# Fitting a minibinder to dihydrofolate reductase

The surface that the binder covered on dihydrofolate reductase from Rhodospirillaceae consisted mostly of loops, with a few helical residues among them. It offered positively charged arginines alongside a nonpolar patch of proline and leucine. The binder was a 94-residue protein with three helices.

Target sequence: MVASVRLYVAVSLDGFIASPDGGVDWLAPFEDQNLGYASFFEEVGLLIMGRATYDQTASLGPWPYGDKPCRVISRRPLTGALPPGVRRWEDDIPSLITRARDHDDGDTWVVGGARTIALFLHHGCVDQIDMFVIPVWLGLGRPLFPDVPSRLSPSLARVRQHGGGVAQLTYRMRQPFDVRSDLD

Starting binder sequence: GGGDEDYYDVWDALDDAYDAAADGEGTREELIEEIERILEKMVNQMLKRFEAIKDQLSEEQQEEFLEMIEKAIANQIKNAENILEDYEAAKAEQ

A model of the two together, with the target as the first chain:
Amino acid sequence: MVASVRLYVAVSLDGFIASPDGGVDWLAPFEDQNLGYASFFEEVGLLIMGRATYDQTASLGPWPYGDKPCRVISRRPLTGALPPGVRRWEDDIPSLITRARDHDDGDTWVVGGARTIALFLHHGCVDQIDMFVIPVWLGLGRPLFPDVPSRLSPSLARVRQHGGGVAQLTYRMRQPFDVRSDLD
Amino acid sequence: GGGDEDYYDVWDALDDAYDAAADGEGTREELIEEIERILEKMVNQMLKRFEAIKDQLSEEQQEEFLEMIEKAIANQIKNAENILEDYEAAKAEQ
């Protein structure tokens, strides 16, 4: 079985995924929209994140991902009491890319941050992006895609309007019939 | 290519500084100096962006923007302290 590798991210109208302090307080007015998170999370069997994302998530309160397997990209040891299912990834990056697809327990969610997302994009290992455009102007923050491969050409699969002025854009990164290099 | 000159990821820069120092390629003093450079660059870029847009902001919005910058600085100082603690623990083990 090949798992689908997914991005699932809220982004401000001006392109940021977090305030400069790493916070997401600007999302609070939209919490009642749910945006399909519960259904999405049920589909996820493996989480992958960078060290900064892990540290921020662990510092904000109770671990929000239950006991789902989670692999953290870090050369520094994870210390303290680890949430269930969380382990540092101890092998090389090509092995992590393979692991992201080579399991049979749902999809893989590349949670963030931007360097981790770029890593998976550069390896051609993102299958679907769900982007929730939030009608908020942050002015300054952490951008969603600071370093992306120039040759990517995603296909728009769906546009959906949610409450509160939120737009969901679903892009698919790889299509079986649309890979031109395979036809040449 | 990487991001343009307007983008600077302090978390990534601090991780890179740790990695270089932990490999035994630098000293504790060089790591501290690199951390200070990274934090100074973050502050300068945030203030530069504030100056570029502040005429478009109300006084209340300007205060909120500066408070957000202060929170970002505090968070990165804490991150830098954690980086130094991890470095010292790694060197004591060697």

In the starting model, acidic residues of the binder formed salt bridges with the target's Arg75, Arg76, Arg115 and Arg142, while its second and third helices lay against the target's Pro20, Asp21 and Leu140. Each candidate was made by replacing residues in the best design so far and was compared with that design. All structures and outcomes came from computational prediction, not from measurement.

## 1. Trp11 to Phe and Ala22 to Ile

Replacing Trp11 with Phe and Ala22 with Ile, both in the first helix, increased predicted affinity. Phe11 kept tryptophan's contacts with the target's Gly22, Ala52 and Arg142 and added Asp21, while Ile22 grazed the target's Arg75. The smaller ring may have fitted more snugly, although neither replacement was tested alone. Both were carried forward.

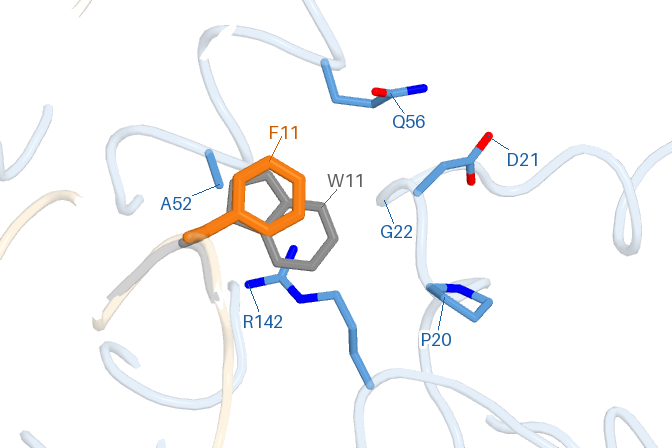
Trp11 to Phe near the target's Asp21, Gly22, Ala52 and Arg142, with the old side chain gray, the new one orange and target residues blue. The close-ups each come from a single predicted structure, whose polar contacts are dashed; a bond that most other predictions lack is treated as absent in the text.

## 2. Ala72 to Arg

With Ala72 changed to Arg, computed binding went down sharply. This third-helix alanine had sat against the target's Pro20 and Asp21, where a long, charged side chain probably had no room. The candidate could not be placed reliably on the target and was discarded.

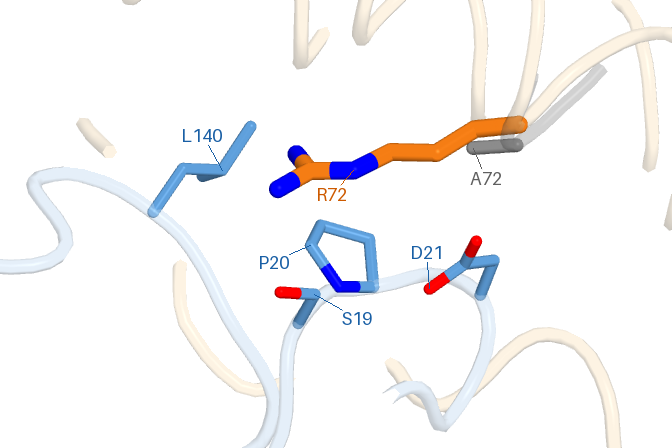
Ala72 to Arg beside the target's Ser19, Pro20, Asp21 and Leu140.

## 3. Phe11 to Ser and Arg49 to Leu

Changing Phe11 to Ser and Arg49 to Leu decreased predicted affinity. Ser11 only brushed the target's Ala52 and Arg142, and the binder's Asn75 lost its hydrogen bond to the backbone of the target's Asp21. Leu49 lay against the target's Leu140, as arginine had. The missing ring was the likelier cause, and neither replacement was kept.

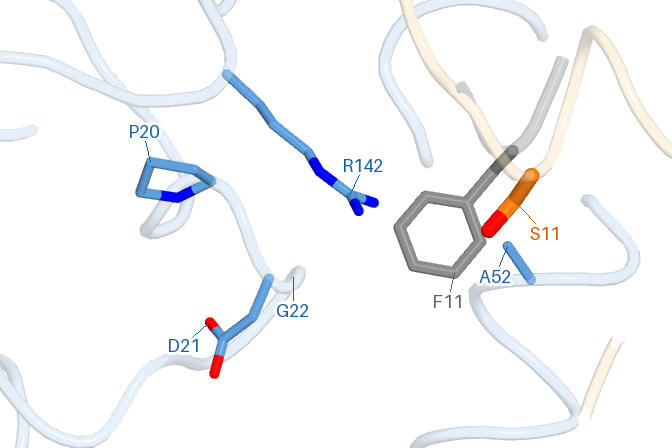
Phe11 to Ser among the target's Asp21, Gly22, Ala52 and Arg142.

## 4. Tyr7 to Ala and Asp15 to Asn

The pair Tyr7 to Ala and Asp15 to Asn produced a large decrease in predicted affinity. Loop residue 7 shifted from the target's Pro146 to Pro143. Asn15 touched the target's Arg51 but offered Arg76 a hydrogen bond in place of a salt bridge, and the binder's Phe11 and Asn75 also lost contacts. Removing either the ring or the charge could have been responsible, and the pair was rejected.

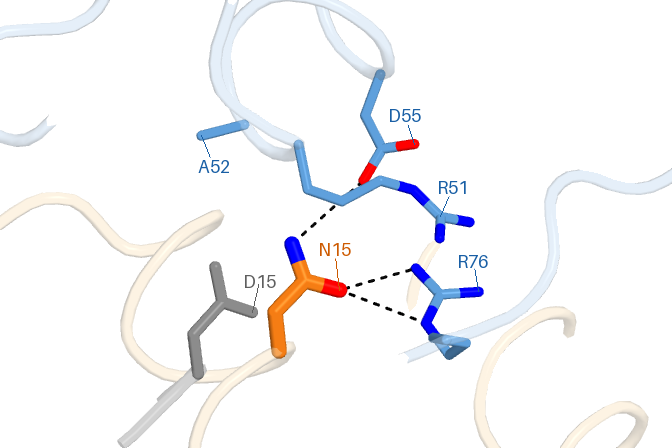
Asp15 to Asn near the target's Arg51, Asp55 and Arg76.

## 5. Arg49 to Lys

Computed binding went up when Arg49, in the second helix, became Lys. Arginine had rested on the target's Leu140, whereas lysine only skimmed Gly139 and Leu140. The charge was unchanged, and the lighter contact did not explain the gain. This candidate became the best design so far.

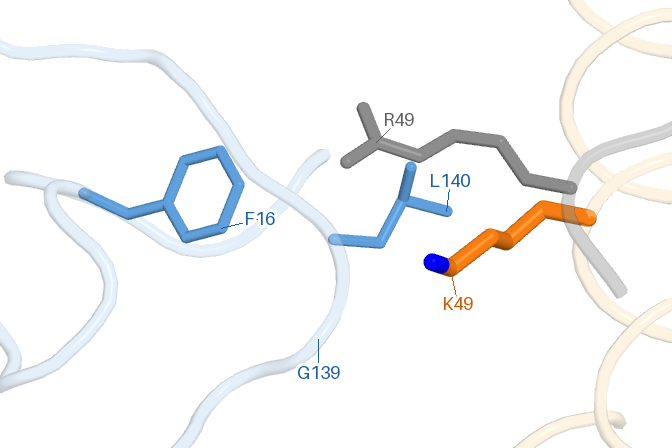
Arg49 to Lys beside the target's Gly139 and Leu140.

## 6. Asp15 to Glu

Lengthening Asp15 to Glu increased predicted affinity. Glutamate preserved the salt bridge to the target's Arg76 and also lay against Arg51. Its extra methylene apparently supplied useful reach, even though the binder's Asp19 lost its salt bridge to the target's Arg75. Glu15 was retained.

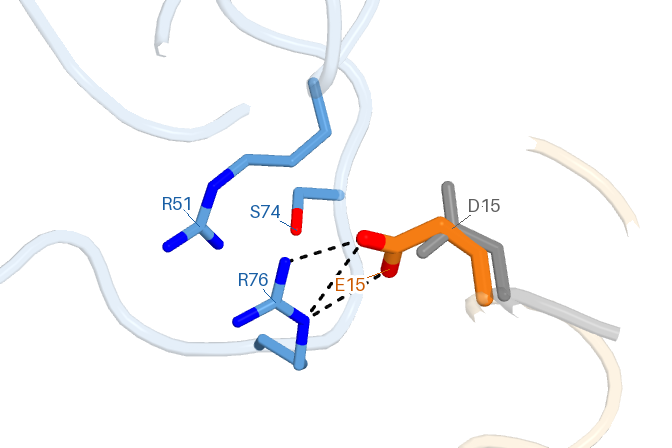
Asp15 to Glu with the target's Arg51, Ser74 and Arg76.

## 7. Gln45 to Ala, Glu59 to Pro and Tyr87 to Phe

Together, Gln45 to Ala, Glu59 to Pro and Tyr87 to Phe decreased predicted affinity. None of these second- and third-helix positions touched the target steadily before or after, and the binder's Asp19 even regained its salt bridge. The contacts thus left the loss unexplained, and all three replacements were dropped.

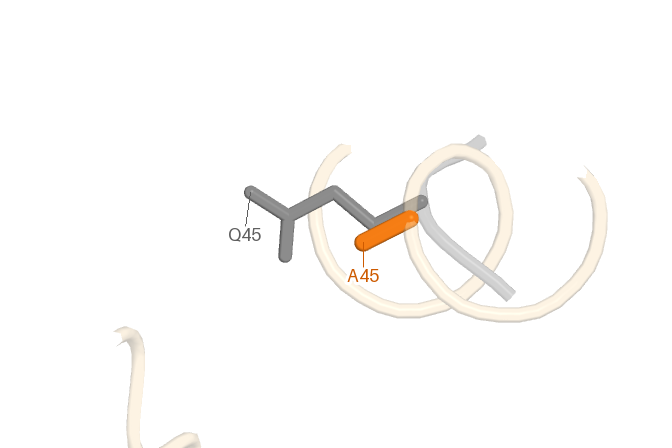
Gln45 to Ala, with no target residue close enough to be drawn.

## 8. Gln76 to His

Replacing the binder's Gln76 with His left computed binding essentially unchanged. Glutamine had made no lasting contact, whereas histidine reached from the third helix to hydrogen-bond with the backbone of the target's Pro20. The binder's Asp19 salt bridge also returned. New polar contacts may merely repay the cost of displacing water, and the replacement was not adopted here.

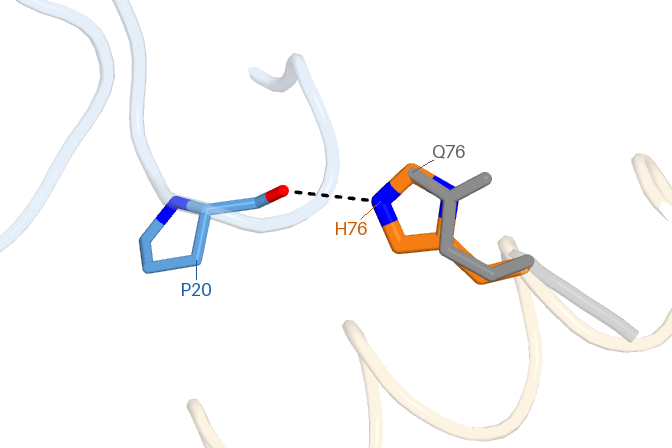
Gln76 to His beside the target's Pro20.

## 9. Asp86 to Glu

Predicted affinity decreased with Asp86 to Glu, late in the third helix. Glutamate maintained the packing and salt bridge with the target's Arg76 and added a bridge to Arg51, so the contacts did not account for the result. The longer side chain may have paid more for being held in place. Asp86 stayed.

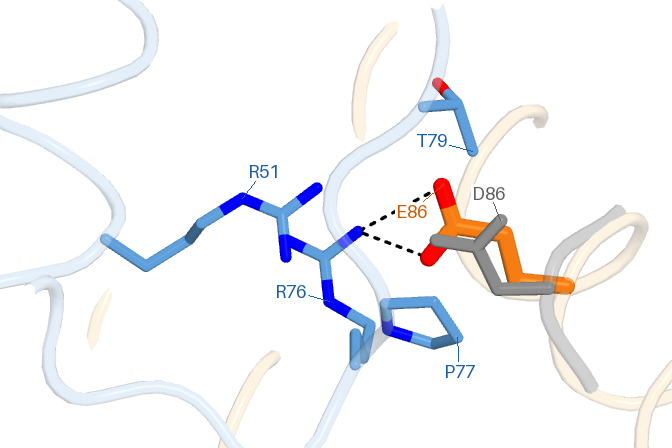
Asp86 to Glu near the target's Arg51, Arg76 and Pro77.

## 10. Phe11 to Arg, Asp12 to Gln and Ile83 to Val

Combining Phe11 to Arg, Asp12 to Gln and Ile83 to Val sent computed binding far down. No dependable bound arrangement emerged. The replacements put positive charge near the target's Arg142, neutralized a partner of its Arg115 and shortened a side chain resting on its Arg76. Any of these could have contributed, and none was kept.

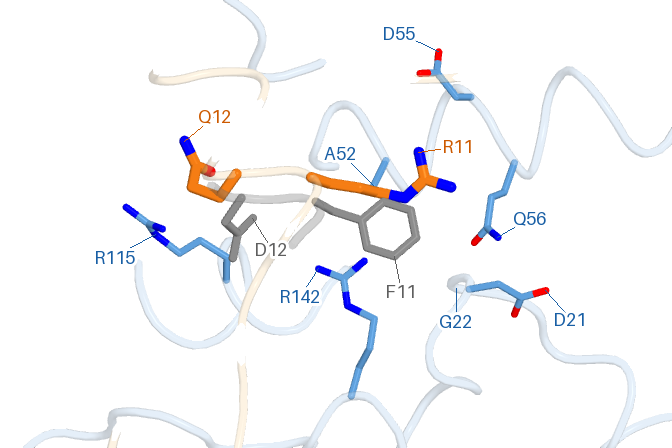
Phe11 to Arg and Asp12 to Gln near the target's Gly22, Ala52, Arg115 and Arg142.

## 11. Glu15 to Met and Asn82 to His

A large decrease in predicted affinity followed Glu15 to Met and Asn82 to His. The binder's placement became uncertain. Methionine could not reproduce glutamate's salt bridge to the target's Arg76, which Asn82 had only grazed. As with Asn15, lost charge was a plausible but unisolated cause, and the candidate was set aside.

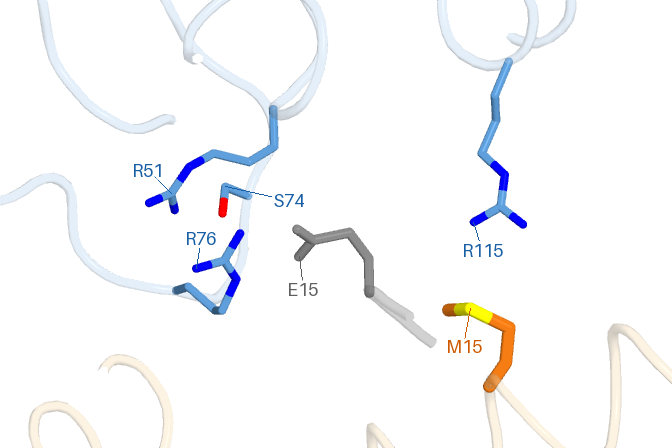
Glu15 to Met, laid onto the earlier design's pose, near the target's Arg51 and Arg76.

## 12. Phe11 to Tyr, Lys71 to His and Asn82 to Tyr

Computed binding went down steeply with Phe11 to Tyr, Lys71 to His and Asn82 to Tyr. Tyr11 left the target's Asp21, Gly22 and Arg142, lying against Arg51 and Ala52 and hydrogen-bonding to Asp55. His71 turned a glancing contact with the target's Asp21 into a hydrogen bond, while position 82 still only brushed its Arg76. Tyrosine's hydroxyl may have drawn the ring out of position, though its effect was not isolated. The candidate was rejected.

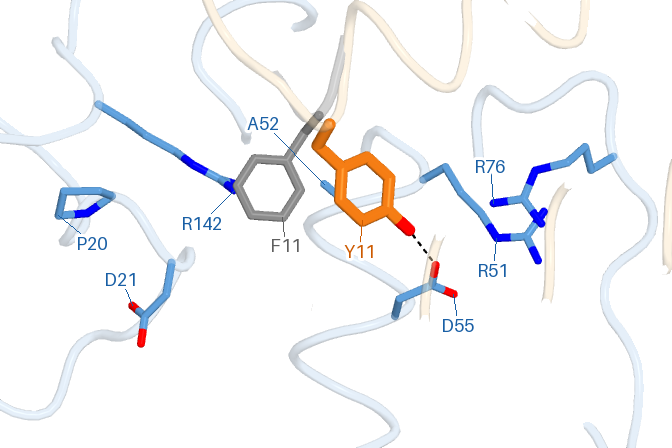
Phe11 to Tyr among the target's Asp21, Arg51, Ala52, Asp55 and Arg142.

## 13. Tyr8 to Phe and Tyr87 to Phe

Changing both Tyr8 and Tyr87 to Phe greatly decreased predicted affinity. The complex could not be modelled with confidence. Neither tyrosine, one in the opening loop and one in the third helix, had touched the target consistently, so the contacts offered no explanation. Both tyrosines stayed.

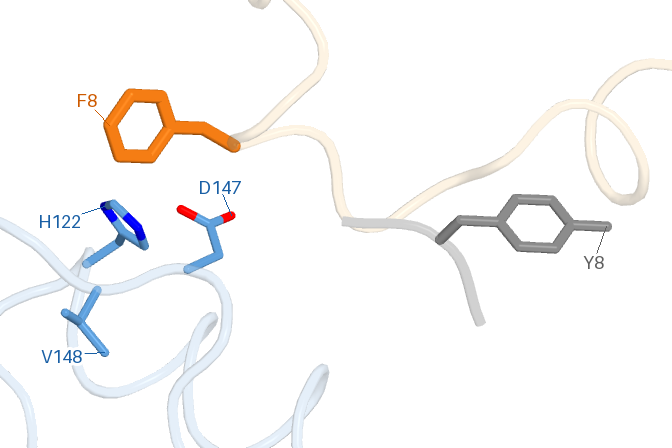
Tyr8 to Phe, laid onto the earlier design's pose, near the target's His122, Asp147 and Val148.

## 14. Phe11 to Gln

Phe11 to Gln, made alone, lowered computed binding. Glutamine held on to the target's Ala52 and hydrogen-bonded to Asp55 but abandoned Asp21, Gly22 and Arg142. The binder's Met46 and Met68 slipped off the target's Leu140, and its Glu15 came close to the like-charged Asp55. The phenyl ring therefore appeared to help seat the wider interface, and it remained.

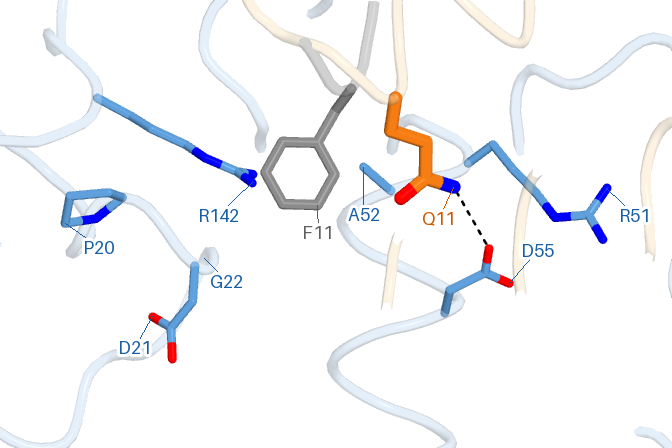
Phe11 to Gln with the target's Asp21, Gly22, Ala52, Asp55 and Arg142.

## 15. Asp23 to Trp

Predicted affinity decreased greatly when Asp23 was replaced with Trp. The first-helix aspartate had formed a salt bridge with the target's Arg75, which tryptophan scarcely reached. Bulk was apparently no substitute for complementary charge, and Asp23 was kept.

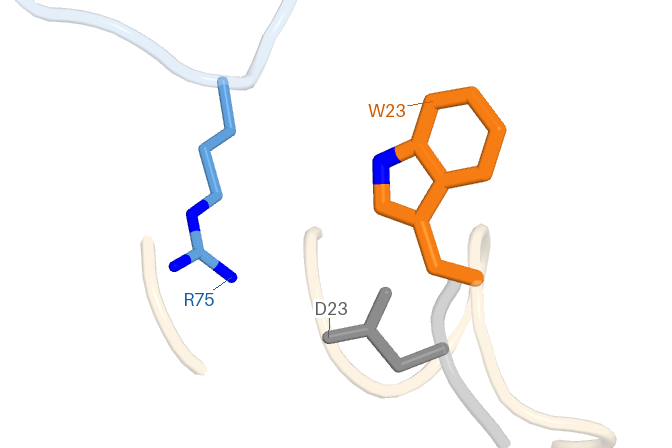
Asp23 to Trp beside the target's Arg75.

## 16. Tyr8 to Phe, Asn75 to Ala and Gln76 to His

With Tyr8 to Phe, Asn75 to Ala and Gln76 to His, computed binding went up. Ala75 lay against the target's Asp21, giving up asparagine's backbone hydrogen bond, while His76 bonded to the backbone of the target's Pro20. Phe8 made no regular contact. Since His76 alone had been neutral, the gain presumably required at least one of the other replacements. All three were carried forward.

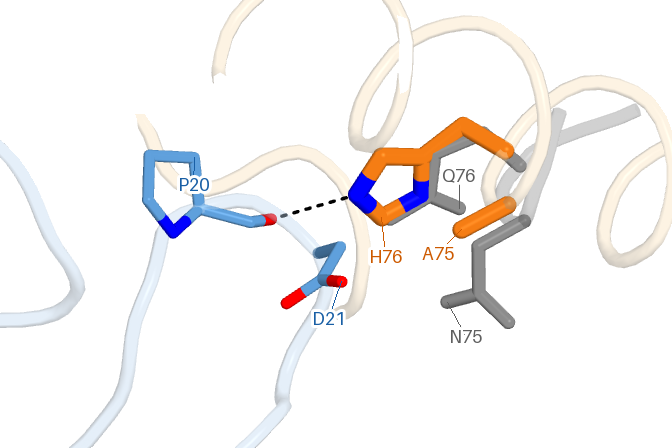
Asn75 to Ala and Gln76 to His against the target's Pro20 and Asp21.

## 17. Tyr7 to Leu and Phe65 to Tyr

Replacing Tyr7 with Leu and Phe65 with Tyr decreased predicted affinity. Leu7 lost tyrosine's contacts with the target's Pro143 and Pro146, while position 65 stayed against its Leu140. Aromatic rings stack well on proline, so position 7 was the likelier cause, consistent with the Ala7 candidate. Neither replacement was kept.

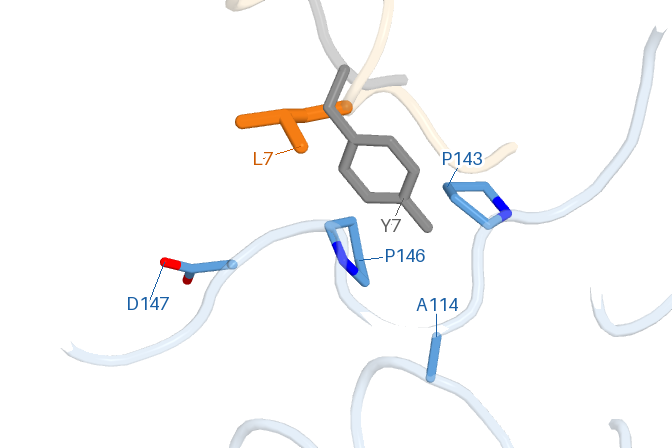
Tyr7 to Leu near the target's Pro143 and Pro146.

## The final design

Candidate 16 was the best overall, with a confidently modelled interface and much higher predicted affinity than the starting design. It carried Tyr8 to Phe, Trp11 to Phe, Asp15 to Glu, Ala22 to Ile, Arg49 to Lys, Asn75 to Ala and Gln76 to His.

Final binder sequence: GGGDEDYFDVFDALEDAYDAAIDGEGTREELIEEIERILEKMVNQMLKKFEAIKDQLSEEQQEEFLEMIEKAIAAHIKNAENILEDYEAAKAEQ

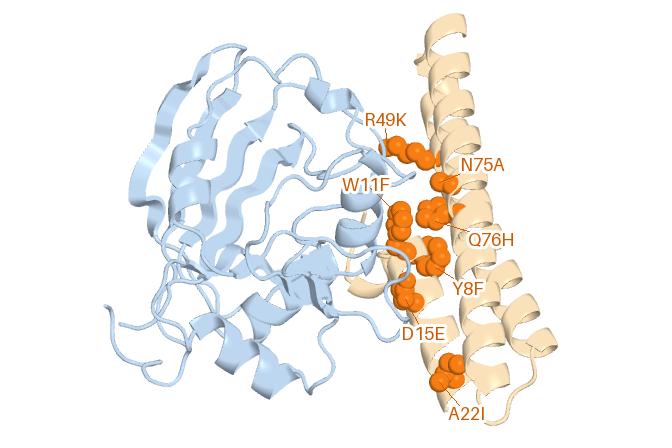
The final complex, with the target pale blue, the binder pale orange and side chains that differ from the start shown as orange spheres.

## What the target wanted from a binder

The predictions favored acidic side chains facing the target's arginines. The binder's Asp9 paired with Arg142, Asp12 and Asp16 with Arg115, Asp23 with Arg75, and Glu15 and Asp86 with Arg76. Length mattered locally, with glutamate preferred at position 15 and aspartate at 86.

They also favored Phe at binder position 11, against the target's Asp21, Gly22, Ala52 and Arg142, and probably an aromatic ring at 7, against its Pro143 and Pro146. The binder's Met46, Phe65 and Met68 provided nonpolar cover for the target's Pro20 and Leu140, and small alanines at 72 and 75 lay against its Pro20 and Asp21.

The predictions disfavored polar side chains at binder position 11, arginine at 72 and removal of the acids at 12, 15 or 23, although only the last of those acids was removed on its own. Added hydrogen bonds and salt bridges did not reliably raise predicted affinity.